# Substitutions in a helical minibinder against FliS

The starting design is an 89-residue helical minibinder, modelled against the flagellar protein FliS from Pseudolabrys.

Target sequence: MAQQATHSMVASIYRTTAATTSPLAGVVMLYDRVIQELSRTVAALEHKRLDQAFGHLEAATTILRGLCHNLNFDKGGAVAEHMRDTYVRLILSALHSLGKPDAIARFNKLIVAVTDLRDAWADVRVQQAKATAERG

Starting design: MKKAVKAAIEAIEFLIEPYKKSGGDDETIELFEEILDILKDFIKGDITRKSLKKLVKKLKKRLKNHKGGNPPLLRIVLIQLNIFVVIED

Here is the predicted structure of the unmutated complex.
Amino acid sequence: MAQQATHSMVASIYRTTAATTSPLAGVVMLYDRVIQELSRTVAALEHKRLDQAFGHLEAATTILRGLCHNLNFDKGGAVAEHMRDTYVRLILSALHSLGKPDAIARFNKLIVAVTDLRDAWADVRVQQAKATAERG
Amino acid sequence: MKKAVKAAIEAIEFLIEPYKKSGGDDETIELFEEILDILKDFIKGDITRKSLKKLVKKLKKRLKNHKGGNPPLLRIVLIQLNIFVVIED
Repeated sequence: MAQQATHSMVASIYRTTAATTSPLAGVVMLYDRVIQELSRTVAALEHKRLDQAFGHLEAATTILRGLCHNLNFDKGGAVAEHMRDTYVRLILSALHSLGKPDAIARFNKLIVAVTDLRDAWADVRVQQAKATAERG
Repeated sequence: MKKAVKAAIEAIEFLIEPYKKSGGDDETIELFEEILDILKDFIKGDITRKSLKKLVKKLKKRLKNHKGGNPPLLRIVLIQLNIFVVIED
């Protein structure tokens, strides 16, 4: 029951495609790319390359917007709404951090936050895979 | 802030009922019911934003250390709530 409810809720949160790949594998990979681009933003700031920092930041926020766009509000309901609010907060914080004197500390907090999300969704992916194997 | 907290309340309420019916861990159920009470108190104005931030951080740490099964969607909702109250615009 809990595994079946979790599997149904996962399908409800993100739009699925007719493709054979699991949508959660894609979501985890996108979180990994956000973490990578934010880490590159920090590295660019450490080397005082503000132009490179902005480029990496823009790539990170573009990925977050894509994650937000793929939310299924009809199926995900309140969970999808909460996810949207979270993505908006992350995007705004990232964009506002670049000009701050503590920018690197702020980006490191964002990296931790996205890593927490990534790890949690990776666990959902494992549970989804386990539920599918039990059915088939 | 209040809109995001209301969304979190609704998300937790939506997820906790199937978890209870499936024989979910009692300690985990109590933890999320405690979280709901705190969020509802915040909506009523009974606790401040600073207090909410501290309490959510504490409860997230308790869930991470919890040895019973972790329902990942409920955990995700709590992580997202923590991001919203801790991460500055």

The binder meets FliS mainly through its first and fourth helices. Helix 4 lays P72, L73, I76, I79, Q80, I83 and F84 along the target's helices, chiefly the stretches from H82 to L90 and from A113 to Q127. Helix 1 rests alongside, near the target's M9, A78, V79 and H82, and the binder's C-terminal tail reaches the target's R89, S93 and R106.

Every structure here is predicted, and every verdict on binding is computed from those structures rather than measured. Each design is compared with its parent, the best design up to that point. Substitutions always refer to the binder.

## Design 1: I87V

I87, in the binder's tail, lies against the target's R89, K109 and L110 and makes a backbone hydrogen bond to R89. Shortening it to valine is predicted to diminish binding.

V87 keeps the hydrogen bond, but its side chain reaches only L110. Isoleucine's extra carbon probably helps it span the nonpolar stems of the arginine and lysine. The starting design remains the parent.

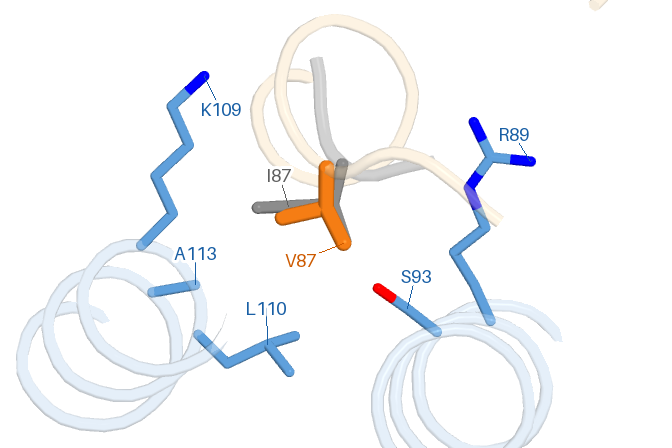
I87V near the target's R89, K109 and L110, with the old side chain in gray, the new one in orange and target residues in blue. Only one of the repeated predictions is pictured each time, with dashes for its possible hydrogen bonds; only those that persist from model to model count as bonds in the text.

## Design 2: P72I

At the start of helix 4, P72 sits against the target's V124 and Q127. With isoleucine in its place, predicted affinity falls.

I72 keeps both neighbors and adds D123, but the binder's F14 and L15 lose the target's M9. Proline suits the first turn of a helix, and replacing its rigid ring may unsettle how the binder is seated.

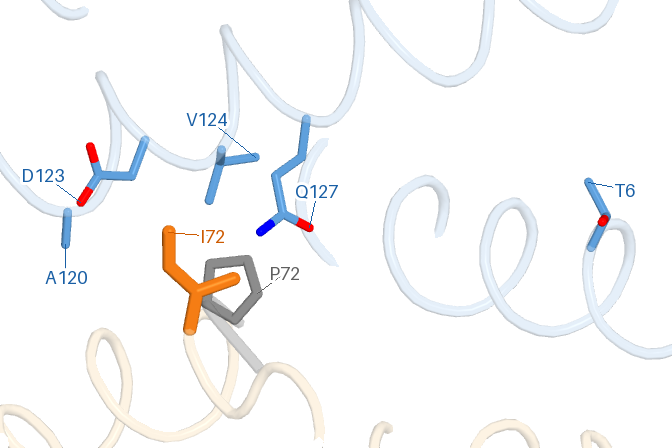
P72I beside the target's D123, V124 and Q127.

## Design 3: F14Y

F14, on helix 1, touches the target's M9. Tyrosine adds a hydroxyl to the ring, and the design ranks about level with the parent.

Y14 retains M9, extends to G76, G77 and A78, and forms a hydrogen bond with the backbone of the target's K75. These additions bring no net gain, perhaps because the site is exposed and water competes for the same polar groups.

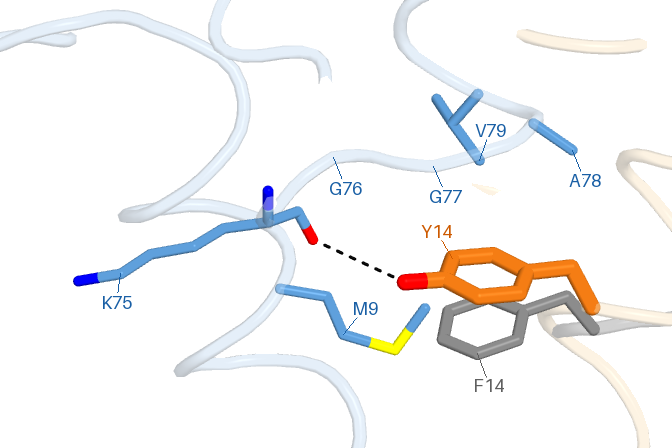
F14Y with the target's M9 and the stretch from K75 to V79.

## Design 4: Q80R

Q80 lies in the middle of helix 4, surrounded by the target's H82, M83, T86 and L117. Arginine here is predicted to diminish binding sharply.

The variant has no reliable modelled pose, so its contacts cannot be read. A long, charged side chain is probably hard to accommodate in this enclosed, partly nonpolar space.

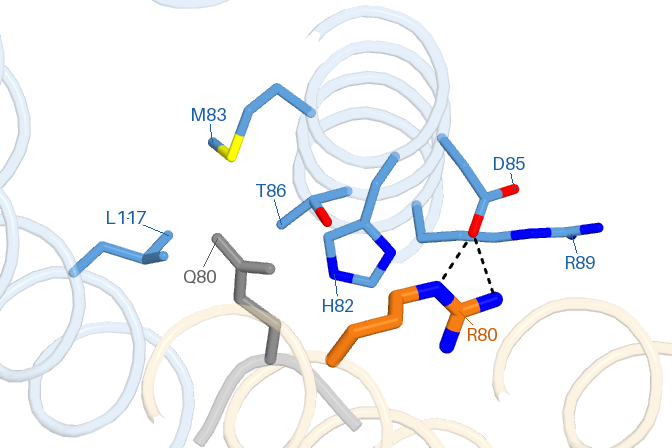
Q80R among the target's H82, M83, T86 and L117.

## Design 5: F14E

This substitution replaces the ring that touches the target's M9 with a negatively charged glutamate. Predicted affinity is essentially unchanged.

E14 gives up M9 and touches A78 instead. Since phenylalanine, tyrosine and glutamate fare alike, position 14 appears to be a tolerant rim site. The parent keeps F14.

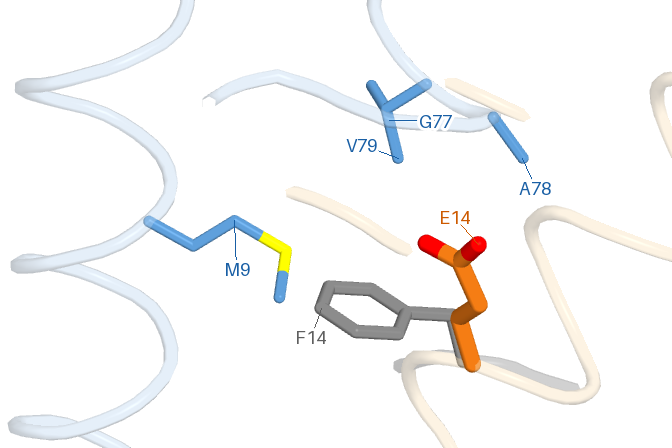
F14E near the target's M9 and A78.

## Design 6: I83K

I83, on helix 4, nestles among the target's T86, L90, A113 and L117. The lysine variant ranks far worse than the parent.

The prediction no longer settles on a dependable complex. Isoleucine matches this largely hydrophobic pocket, whereas lysine would have to bury a charge with no acidic partner among those residues, which is the likely cost.

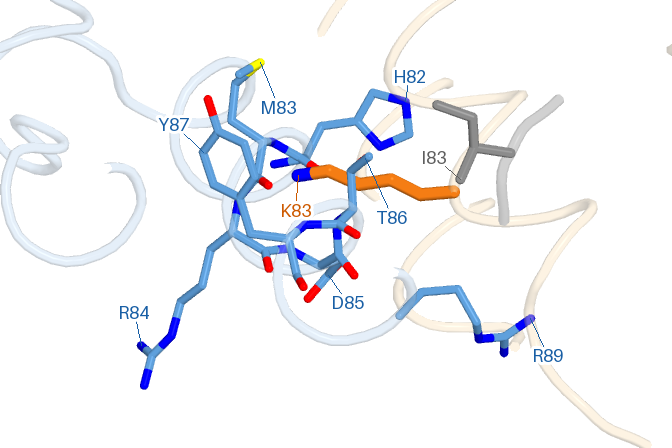
I83K, with the variant laid onto the earlier design's pose, near the target's T86, Y87 and R89.

## Design 7: R75A

R75, on helix 4, leans on the target's A120 and forms a salt bridge with D123. Cutting it back to alanine lowers predicted affinity.

A75 makes no lasting contact with FliS. Arginine seems to contribute both a nonpolar stem and a complementary charge, although this substitution removes them together and cannot show which matters more.

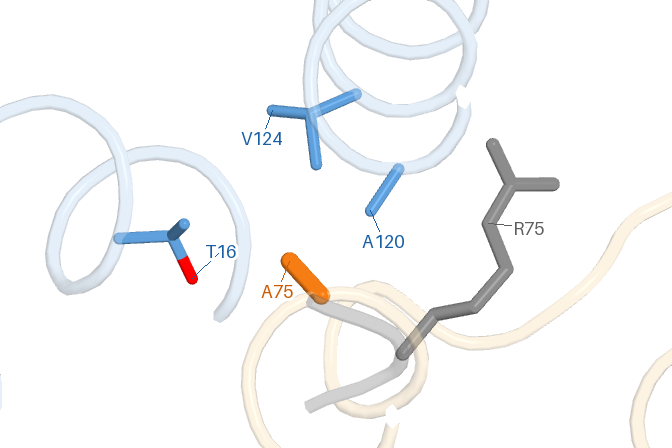
R75A, with the old binder laid onto the new pose, near the target's T16, A120 and V124.

## Design 8: I79F

I79, on helix 4, rests against the target's D116 and L117. Exchanging it for phenylalanine brings a large fall in predicted affinity.

F79 touches D116 but loses L117, and the binder's I87 no longer lies against the target's R89. A new salt bridge from the binder's K64 to D116 does not compensate. Shape is the likely problem, since a broad, flat ring cannot necessarily fit where a branched aliphatic chain does.

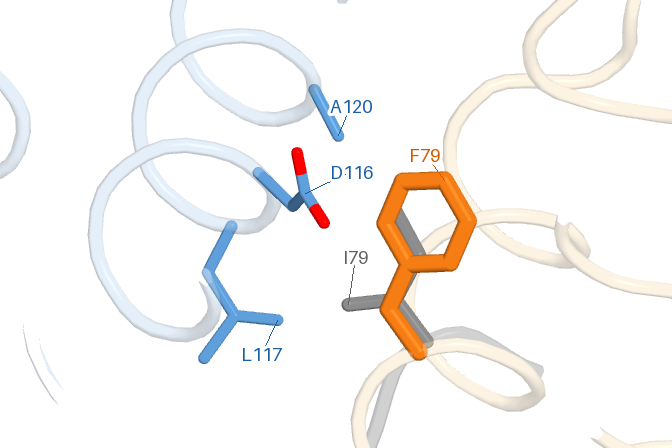
I79F beside the target's D116, L117 and A120.

## Design 9: A8V

A8, on helix 1, sits against the target's H82. With the larger valine, the design ranks worse.

V8 only grazes H82, and the binder's V77 loses its backbone hydrogen bond to that histidine. The added bulk may nudge the helices out of position, and valine also favors helical structure less than alanine does.

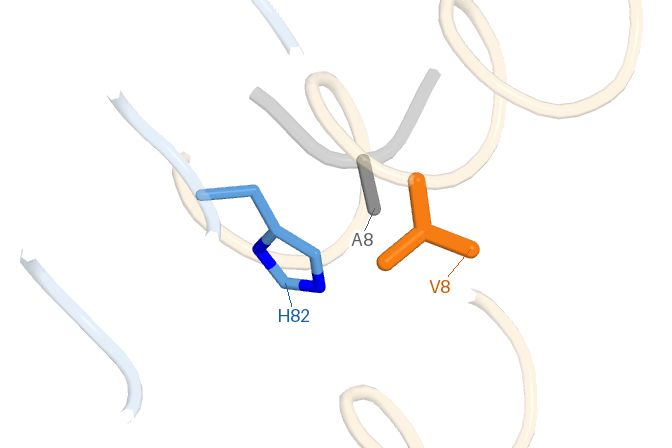
A8V next to the target's H82.

## Design 10: V86K

V86, at the end of helix 4, has no persistent contact with FliS. Lysine at this position is predicted to diminish binding.

K86 makes none either, so its own contacts do not explain the result. The effect may be indirect, as the binder's F14 and L15 both lose the target's M9. The starting design is still the parent.

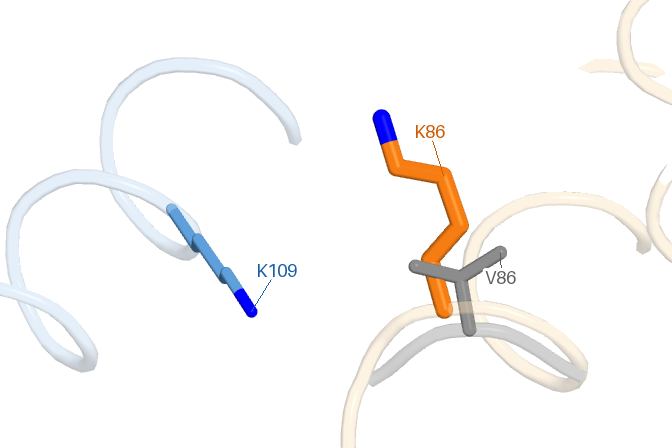
V86K with the target's K109.

## Design 11: Q80A

Here the glutamine enclosed by the target's H82, M83, T86 and L117 is trimmed to alanine. The substitution is predicted to boost binding.

A80 touches just H82 and T86, while the binder's L73 trades the target's T6 for I13. Alanine may fit the narrow space more comfortably, and it avoids burying a polar amide. That reading also agrees with the poor showing of the long, charged arginine. Q80A is carried forward in the new parent.

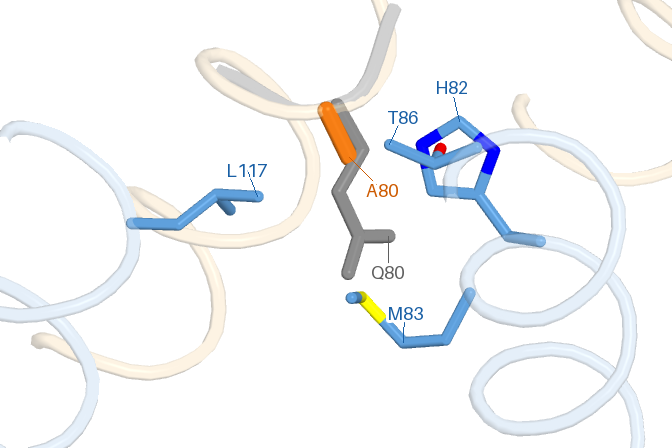
Q80A among the target's H82, M83, T86 and L117.

## Design 12: L15A

In this parent, L15 on helix 1 touches the target's V79. When it is reduced to alanine, predicted affinity falls steeply.

A15 has no regular contact with FliS. The binder's L73 and V77 now meet V79, and L73 loses the target's I13 and W121. The leucine may therefore both cover V79 and brace helix 4, which would explain such a large effect from a modest contact.

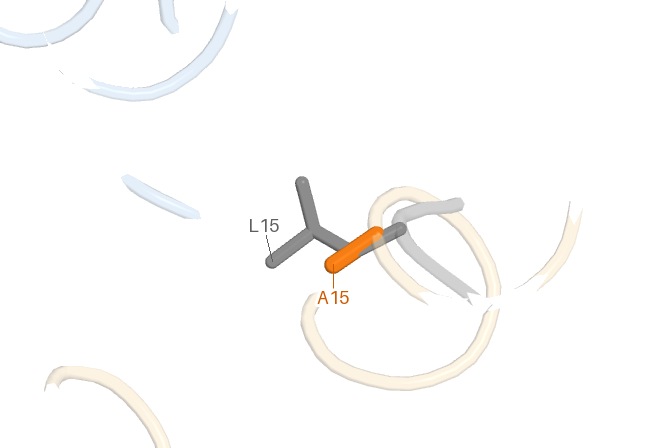
L15A, with the old binder laid onto the new pose and no target residue close enough to be drawn.

## Design 13: S22A

S22, at the end of helix 1, only brushes the target's A2 in the parent. Alanine leaves the ranking much as it was.

A22 lies against M1 and A2, and the binder's Y19 also reaches A2. Chain ends are often mobile, so contacts with the target's N-terminus may be worth little. S22 is retained.

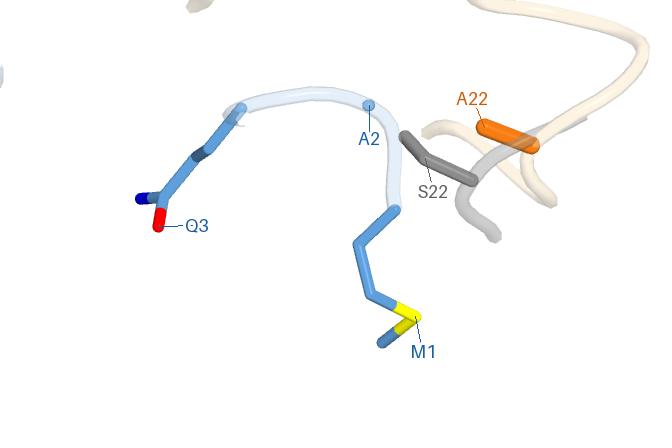
S22A beside the target's M1, A2 and Q3.

## Design 14: A80L

The parent's A80 touches the target's H82 and T86. Enlarging it to leucine is predicted to diminish binding.

L80 reaches M83 and L117, as glutamine did, but the binder's V77 loses both its packing and its hydrogen bond with H82. Because leucine is nonpolar, polarity alone cannot explain the preferences at position 80. Alanine outranks glutamine, arginine and leucine, which suggests that a small side chain lets helix 4 seat best.

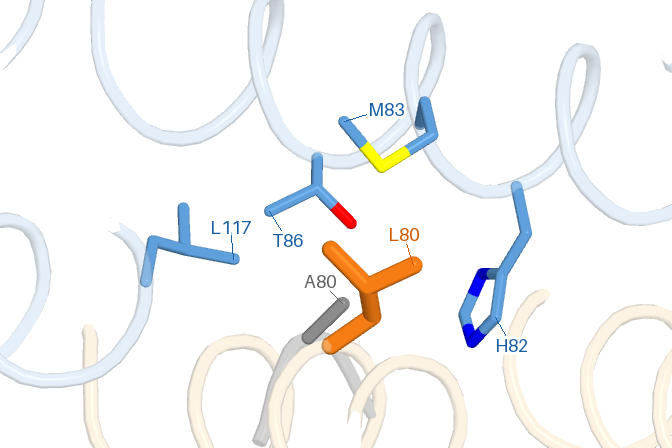
A80L among the target's H82, M83, T86 and L117.

## Design 15: P18N

P18, within helix 1, contacts the target's A2 in the parent. With asparagine there, predicted affinity rises.

N18 makes only glancing contact with M9, so the benefit is probably indirect. Helix 1 shifts its contacts: A4 and A8 leave the target's D85 and H82, A11 exchanges A78 for H82, and F14 gains G76 and G77. Proline lacks a backbone amide hydrogen and strains the interior of a helix, so removing it may let this one settle more favorably. Q80A+P18N becomes the parent.

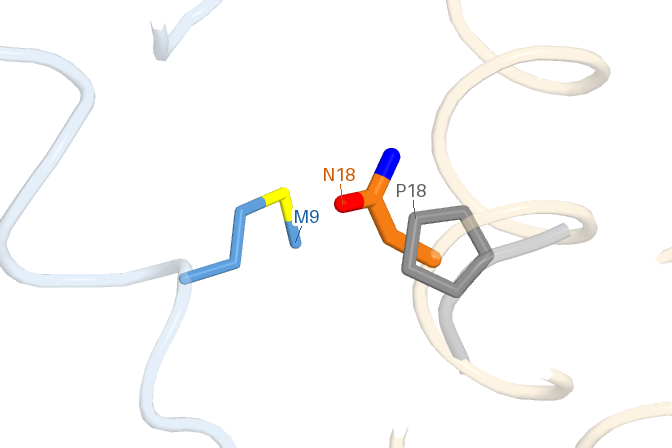
P18N, with the old binder laid onto the new pose, near the target's M9.

## Design 16: I76M

I76, on helix 4, lies against the target's A120 and W121. Methionine makes no appreciable difference to predicted binding.

M76 keeps W121 and exchanges A120 for M83, while the binder's L73 loses W121. The flexible, nonpolar chain seems to offer an equivalent way to fill this hydrophobic site. The parent keeps I76.

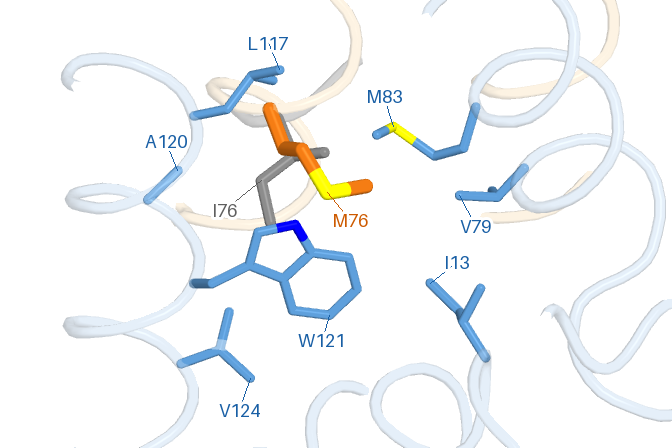
I76M near the target's M83, A120 and W121.

## Design 17: E88D

E88, in the tail, makes a backbone hydrogen bond to the target's S93 and a salt bridge with R106. The shorter aspartate ranks about the same.

D88 preserves the hydrogen bond but loses the salt bridge. That ion pair apparently contributes little, as is common for charges exposed to water. E88 stays in the parent.

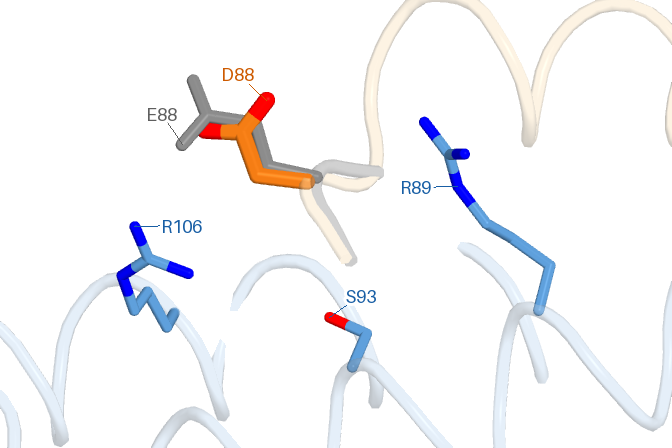
E88D with the target's R89, S93 and R106.

## Design 18: L73K

Near the start of helix 4, L73 fits against the target's V10, W121 and V124. Predicted affinity falls when lysine replaces it.

K73 leaves this cluster and touches T16 instead, and the helix 1 contacts gained with P18N are lost. The charged tip probably seeks water, leaving the hydrophobic patch without its leucine partner. The substitution is not kept.

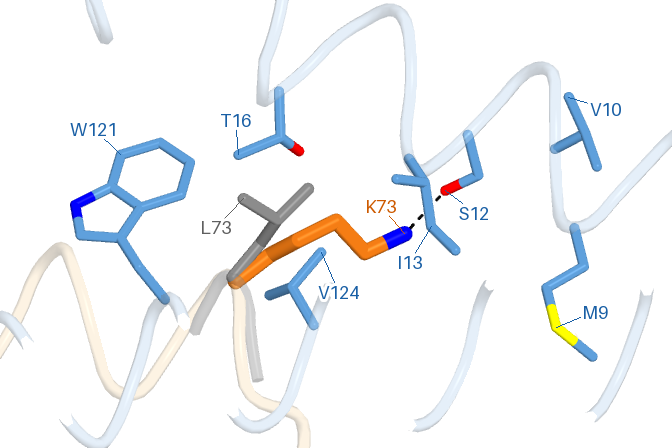
L73K near the target's V10, T16, W121 and V124.

## The final design

The best design overall is Q80A+P18N, which ranks far better than the start and has a confidently predicted interface.

Final sequence: MKKAVKAAIEAIEFLIENYKKSGGDDETIELFEEILDILKDFIKGDITRKSLKKLVKKLKKRLKNHKGGNPPLLRIVLIALNIFVVIED

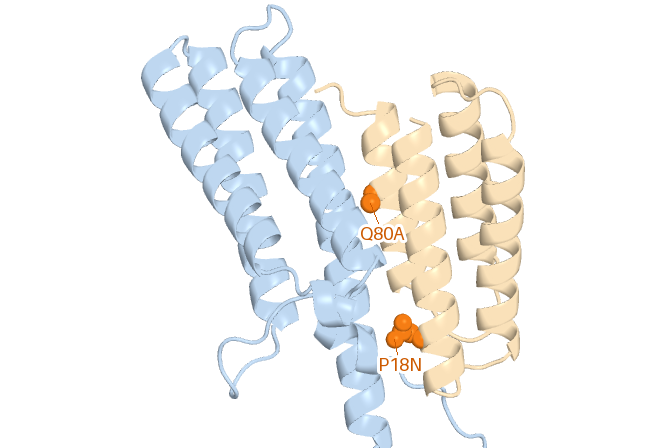
The whole final complex, with the target in pale blue, the binder in pale orange and the side chains that differ from the start as orange spheres.

## What FliS wants from a binder

The predictions favor a well-fitted nonpolar face on binder helix 4. L73 covers the target's V10, W121 and V124, I79 meets L117, and I83 fills the pocket formed by T86, L90, A113 and L117. Binder position 76 accepts isoleucine or methionine, while position 80 does best with a small alanine against the target's H82 and T86. Flanking this face, the models prefer the binder's P72 at the start of the helix, R75 opposite the target's D123, and I87 beside the target's L110.

On binder helix 1, they favor leucine at 15 against the target's V79, alanine over valine at 8, and asparagine over proline at 18. Positions 14, 22 and 88 tolerate the alternatives tried, and gaining or losing their contacts changes predicted binding little.

The changes the predictions disfavor in the binder are positive charge at 73, 80, 83 or 86, an aromatic ring at 79, extra bulk at 8 or 80, and shortening at 15, 75 or 87. In these models, a side chain that fits its site counts for more than one that touches many neighbors.